User: The target is the W2 domain of human eukaryotic translation initiation factor 4 gamma 2: EGKGLSFLFPLLKLEKELLKQIKLDPSPQTIYKWIKDNISPKLHVDKGFVNILMTSFLQYISSEVNPPSDETDSSSAPSKEQLEQEKQLLLSFKPVMQKFLHDHVDLQVSALYALQVHCYNSNFPKGMLLRFFVHFYDMEIIEEEAFLAWKEDITQEFPGKGKALFQVNQWLTWLETAEEEESEE
The starting minibinder is: MSEREEERREEEREEAEIQIAVFRGIIERAEARMRGLEPKLADGGEEGRAARRRYRLHRSKRDQAKKLIAVLQ

Backbone model:
């Protein structure tokens, strides 16, 4: 297993290896070091890599908060304890996400699509998309410009955009309009 | 048909409740930040000017969240 993954591996294999590494040691410093050691720097600004990174974090968080033995089809809203665990795990990964997303609006949009697809594949767990939009903004992982770019993107490349828009539209309206009324110093 | 309509109304109520809870959190945090700035608002220097700018920003965010809660209710 000493062979580097960066020279020939397809991105799907990279996703599995990254999630495996996160499960072995969820420490942000260890994850960041693993990425620097095993993934070419040229990929660090690649939309595909960012999608895999965000998907791996989201899959890890979901698996830790909702262990596989739980019923998912009849699940009610998450408990307060599950919501807190979800937030704390996301917060622990914030430094790694910021390292790759900071100042890259296009990559931040790719991260939002990773979240959209994750929710779509999970049949839109109650409140999850909106919670993570709010968390990403409050933690300064995703900036306003990226949320608005995601909202206005009509390419239809990723599934679930219509339902995602419905779930977050009022929050996006708040985000867009609150700053406009106080545009002067 | 009636069962399907009841499920849609239930989903819409749950969705609105989720969104309202988010906006109430926004209001609560904005009001806490406004309270923290109140001691500095009368300062005549740059610290006072910065505090007044931040206070107005949080007030705007609070007021917009209140408007959106009204739409959802």
């Amino acid at each position: 297993e000493g062979k580097g993954l960066s020279f020939l591996f397809p991105l799907l294999k990279l996703e599995k290896e990254l999630l495996k590494q996160i499960k072995l040691d969820p420490s942000p410093q260890t994850i960041y070091k693993w990425i620097k050691d095993n993934i070419s720097p040229k990929l660090h600004v690649d939309k595909g890599f960012v999608n895999i990174l965000m998907t791996s974090f989201l899959q890890y968080i979901s698996s830790e908060v909702n262990p596989p033995s739980d019923e998912t089809d009849s699940s009610s809203a998450p408990s307060k304890e599950q919501l807190e665990q979800e937030k704390q795990l996301l917060l622990s990964f914030k430094p790694v996400m910021q390292k790759f997303l900071h100042d890259h609006v296009d990559l931040q949009v790719s991260a939002l699509y990773a979240l959209q697809v994750h929710c779509y594949n999970s049949n839109f767990p109650k409140g999850m998309l909106l919670r993570f939009f709010v968390h990403f903004y409050d933690m300064e992982i995703i900036e306003e410009e990226a949320f608005l770019a995601w909202k206005e993107d009509i390419t239809q490349e990723f599934p679930g955009k219509g339902k995602a828009l419905f779930q977050v539209n009022q929050w996006l309206t708040w985000l867009e309009t609150a700053e406009e009324e106080e545009s002067e110093e | 048909m009636s069962e399907r309509e009841e499920e849609r109304r239930e989903e819409e109520r749950e969705e609105a409740e989720i969104q309202i809870a988010v906006f109430r959190g926004i209001i609560e945090r904005a009001e806490a930040r406004m309270r923290g700035l109140e001691p500095k608002l009368a300062d005549g220097g740059e610290e006072g000017r910065a505090a007044r700018r931040r206070y107005r920003l949080h007030r705007s965010k609070r007021d917009q969240a209140k408007k959106l809660i009204a739409v959802l209710q």

Reply: All structures and outcomes here come from prediction rather than measurement.

User: Is the binder's V22Y mutant predicted to bind less well than the starting sequence?

Reply: Yes, far less well, so the start remains the parent sequence. V22, in the binder's first helix, rests against target L130. With tyrosine, the binder has no reliable placement, which suggests that this spot cannot accommodate a large ring.

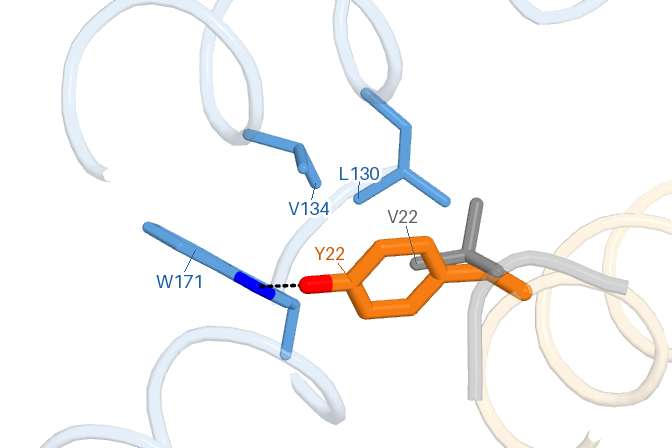
V22Y near target L130, V134 and W171, with the old side chain gray, the new one orange and target residues blue. These views use one predicted model apiece and draw its polar contacts as dashes; the text goes by what most predictions agree on, which may be fewer bonds.

User: Is V22A/Q64E expected to increase affinity?

Reply: No, a decrease is expected, and the parent sequence stays. Alanine only grazes target L130, probably giving up useful hydrophobic packing. In the binder's second helix, E64 lies against target T177, which Q64 only brushes, and binder E11 gains a salt bridge to target K163. The effects of the two changes cannot be separated.

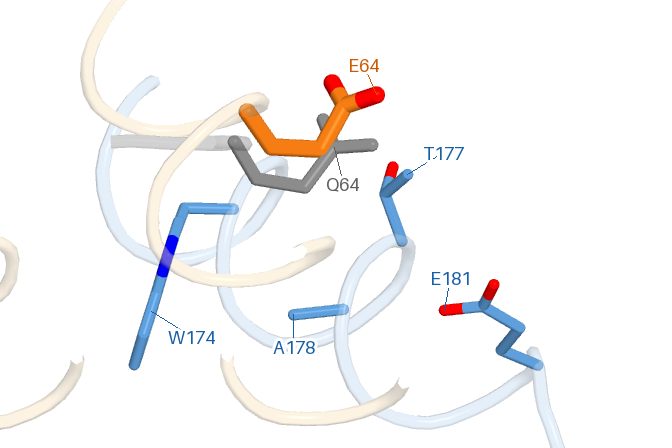
Q64E near target W174, T177, A178 and E181.

User: Can R53K/Q64K out-bind the parent sequence?

Reply: No, it ties in the predictions and is not kept. Binder K64 hydrogen-bonds to the backbone of target T177, while K53 loses arginine's faint contact with target E185. Binder Q19 gains hydrogen bonds, but binder E14 loses its salt bridge to target K126, so gains and losses may cancel.

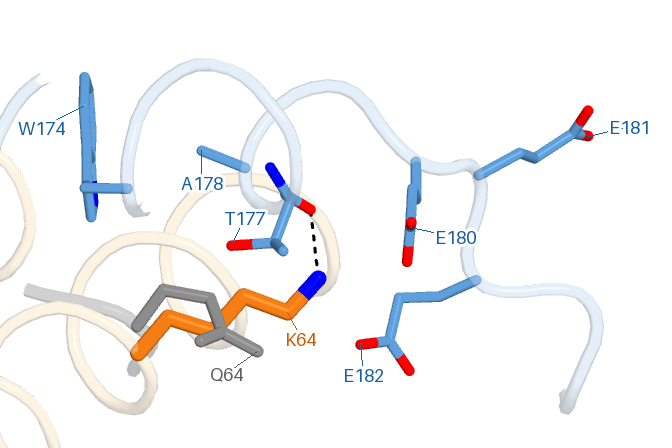
Q64K near target W174, T177, A178 and E180.

User: Evaluate the effect of R53K/K61Q on affinity.

Reply: Predicted affinity increases, and this mutant becomes the parent sequence. Like lysine, binder Q61 lies against target W174 and A178, with a backbone hydrogen bond to W174. Binder K53 has no stable partner, and binder L57 now meets target E179. These similar contacts do little to explain the gain, and neither change can be credited alone.

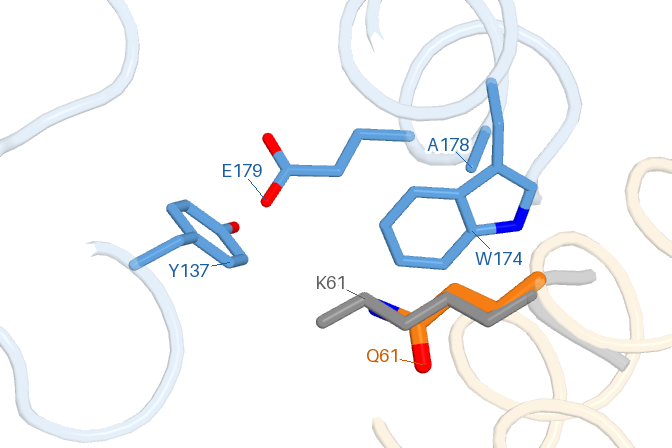
K61Q near target Y137, W174, A178 and E179.

User: Does Q64H undermine what the parent sequence does well?

Reply: No, it is predicted to keep pace, though it is not adopted. Glutamine contacts target A178, and histidine reaches T177 as well. The extra contact brings no clear benefit, suggesting that this position tolerates different polar side chains.

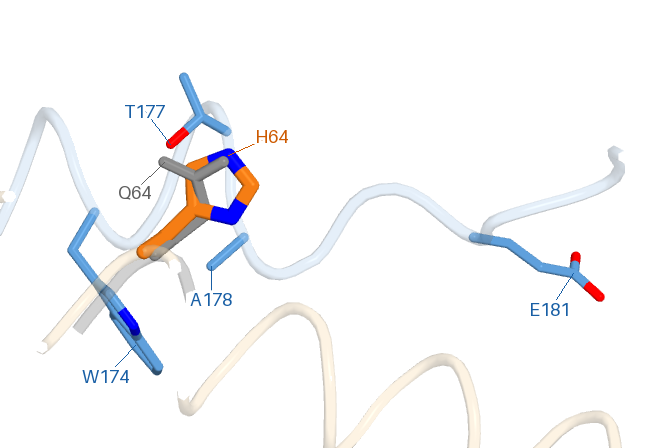
Q64H near target W174, T177, A178 and E181.

User: Does E14W/S60L bind less well than the parent sequence?

Reply: Yes, predicted binding is far weaker, and both changes are dropped. Binder E14 forms a salt bridge with target K126, and binder S60 hydrogen-bonds to the backbone of target A178. The mutant has no dependable binding arrangement, perhaps because its bulkier, hydrophobic side chains cannot reproduce those polar interactions. Either change could be responsible.

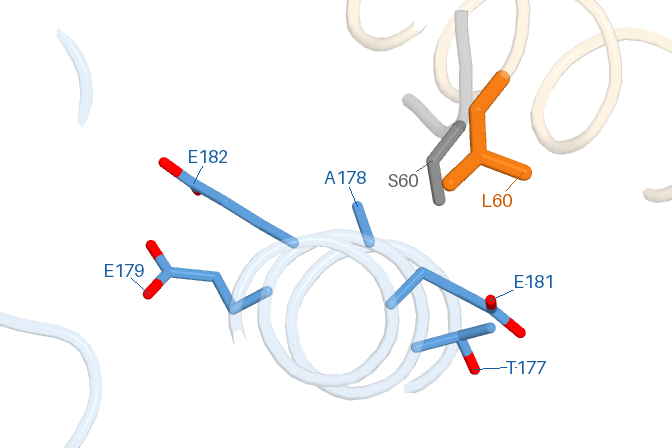
S60L near target T177, A178, E179 and E181.

User: Is R56K/R59Y expected to increase affinity?

Reply: No, a decrease is expected, so the parent sequence stands. Neither position holds a lasting target contact before or after. Binder Q61, however, loses its packing against target W174 and A178. An indirect shift of the second helix may outweigh a new salt bridge between binder R33 and target E181.

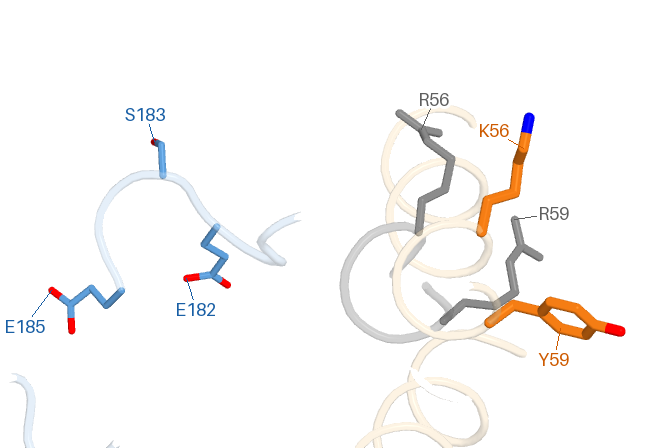
R56K/R59Y near target E182, S183 and E185.

User: Can L57F/Q61R out-bind the parent sequence?

Reply: No, it is predicted to fall short and is set aside. Binder F57 keeps leucine's contact with target E179 and adds E182. Binder R61 retains glutamine's contacts, adding a hydrogen bond to target Y137 and a salt bridge to E179. Meanwhile, the bridge from binder E14 to target K126 disappears. Fitting larger side chains here may cost more elsewhere than it gains locally.

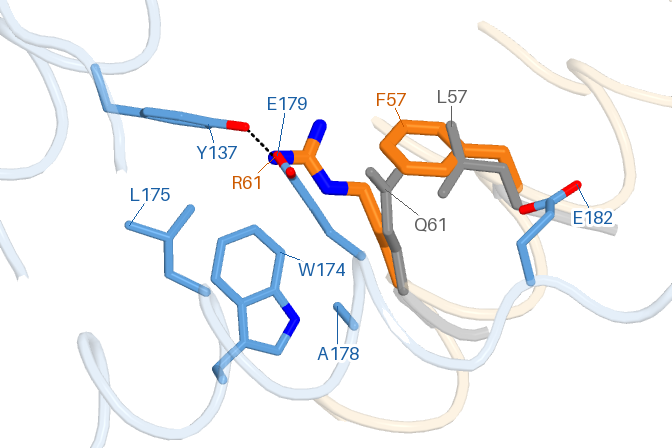
L57F/Q61R near target Y137, W174, A178, E179 and E182.

User: Evaluate the effect of F23L on affinity.

Reply: Predicted affinity drops sharply, so phenylalanine stays. In the binder's first helix, F23 nestles against target Q170, W171 and W174. With leucine, no convincing complex emerges. Hydrophobicity alone appears insufficient: the two tryptophans probably need the broad, flat surface of an aromatic ring.

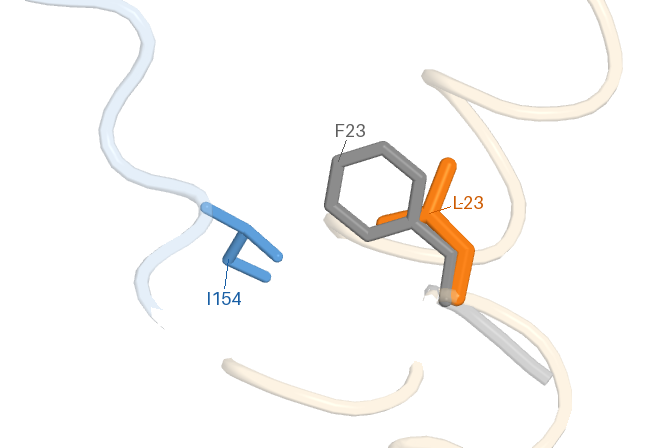
F23L, with the parent binder overlaid on the mutant's pose and target I154 drawn.

User: Does E15Q undermine the parent sequence's strengths?

Reply: No, it builds on them with better predicted binding, and becomes the parent sequence. On the first helix, glutamate contacts target Q167. Glutamine keeps that contact, adds target F166 and hydrogen-bonds to the Q167 backbone. Its amide can donate a hydrogen bond to a backbone carbonyl, which a carboxylate cannot, and this plausibly explains the gain.

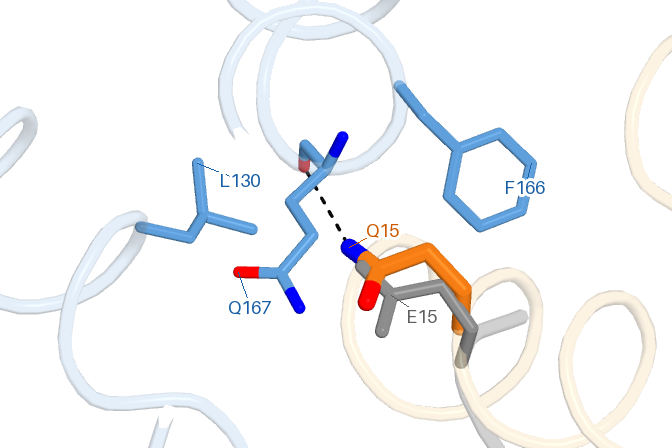
E15Q near target L130, F166 and Q167.

User: Does F23L/Q64I bind less well than the parent sequence?

Reply: Yes, far less well by prediction, and it is discarded. It removes both the ring that meets target W171 and W174 and the glutamine beside target T177 and A178, and its placement is too uncertain to assign new contacts. Since F23L alone is so damaging, this says little about isoleucine.

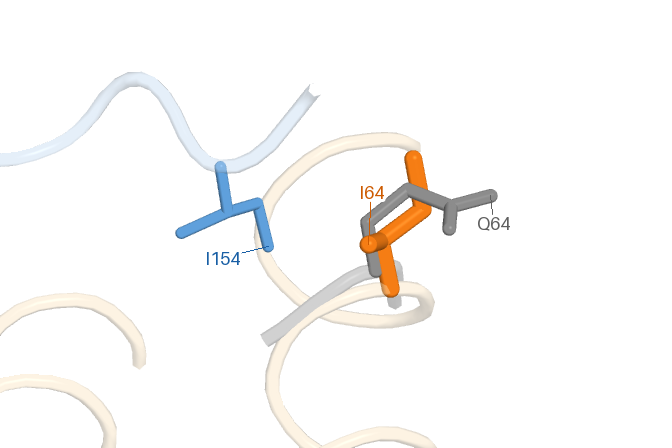
Q64I, with the parent binder overlaid on the mutant's pose and target I154 drawn.

User: Is Q61V/L68F expected to increase affinity?

Reply: No, a large decrease is expected, leaving the parent sequence in place. Binder Q61 and L68 both lean on target W174, and Q61 also hydrogen-bonds to target E179. The mutant finds no well-defined pose. Valine lacks the amide and suits helices poorly, while a rigid phenylalanine might crowd the tryptophan, so either could be at fault.

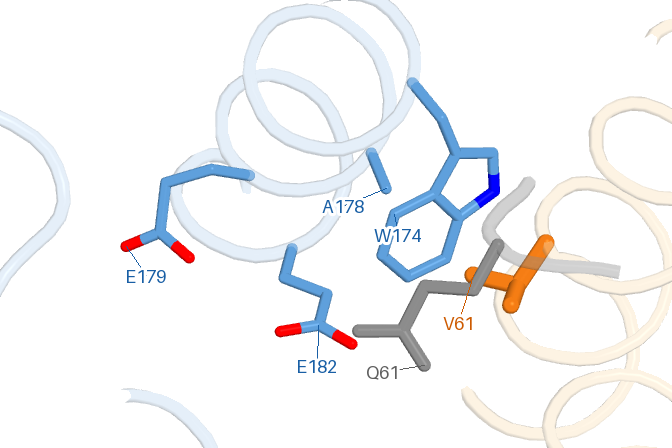
Q61V near target W174, A178, E179 and E182.

User: Can Q19A/L68M out-bind the parent sequence?

Reply: Yes, it is predicted to, and it becomes the parent sequence. Where binder L68 contacts target W174, the longer, flexible methionine spans Q170, T173 and W174. Binder A19 gives up glutamine's contact with target Q170 and only skims L130. Alanine may leave room for methionine around Q170, though neither change is tested alone.

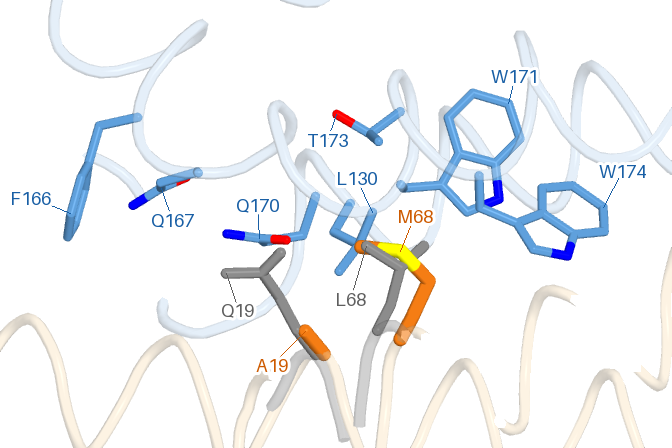
Q19A/L68M near target L130, Q170, T173 and W174.

User: Evaluate the effect of A19Q/L57F on affinity.

Reply: Computed affinity falls steeply, and neither change is kept. Binder Q19 again meets target L130 and Q170, while binder M68 loses Q170, consistent with competition for that spot. Binder F57 trades leucine's light touch on target A178 for contact with E180. L57F also appears in another weaker-ranked mutant, so the glutamine cannot take sole blame.

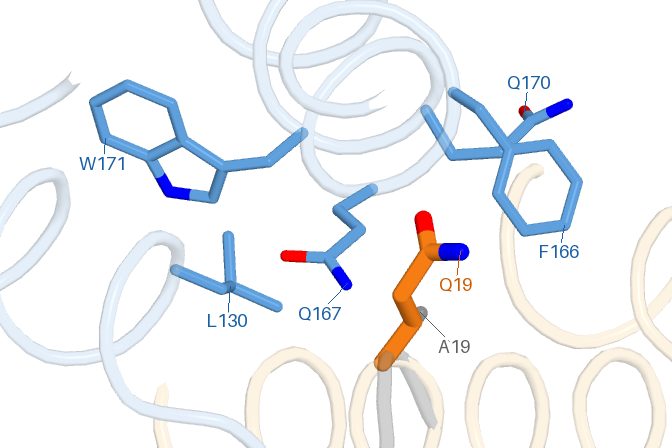
A19Q near target L130, F166, Q167, Q170 and W171.

User: Which design is best overall, and what does this target want from a binder?

Reply: The best carries E15Q/Q19A/R53K/K61Q/L68M and is predicted to bind far better than the start: MSEREEERREEEREQAEIAIAVFRGIIERAEARMRGLEPKLADGGEEGRAARKRYRLHRSQRDQAKKMIAVLQ

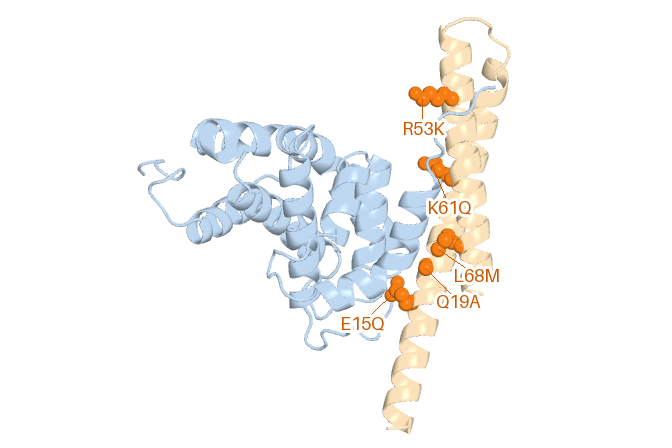
The final complex, with the target pale blue, the binder pale orange and side chains that differ from the start as orange spheres.

The predictions favor a closely fitted hydrophobic center. On the binder, that means aromatic F23 against target W171 and W174, compact V22 on L130, I26 on W174, and flexible M68 across Q170, T173 and W174, paired with a small residue at binder position 19.

Around that center they favor polar side chains. Binder Q15 and S60 hydrogen-bond to the target backbone at Q167 and A178, respectively, and binder Q61 sits against target W174. Binder R29 and K53 form salt bridges with target D138 and E182, though their individual value is untested. Binder position 64 accepts glutamine or histidine.

The predictions argue against losing the ring at binder position 23 or placing tyrosine at 22. Less certainly, because these changes come in pairs, they disfavor alanine at 22, hydrophobic replacements at 14 and 60, phenylalanine at 57 or 68, valine or arginine at 61, and R56K/R59Y. Additional contacts alone do not ensure better predicted binding.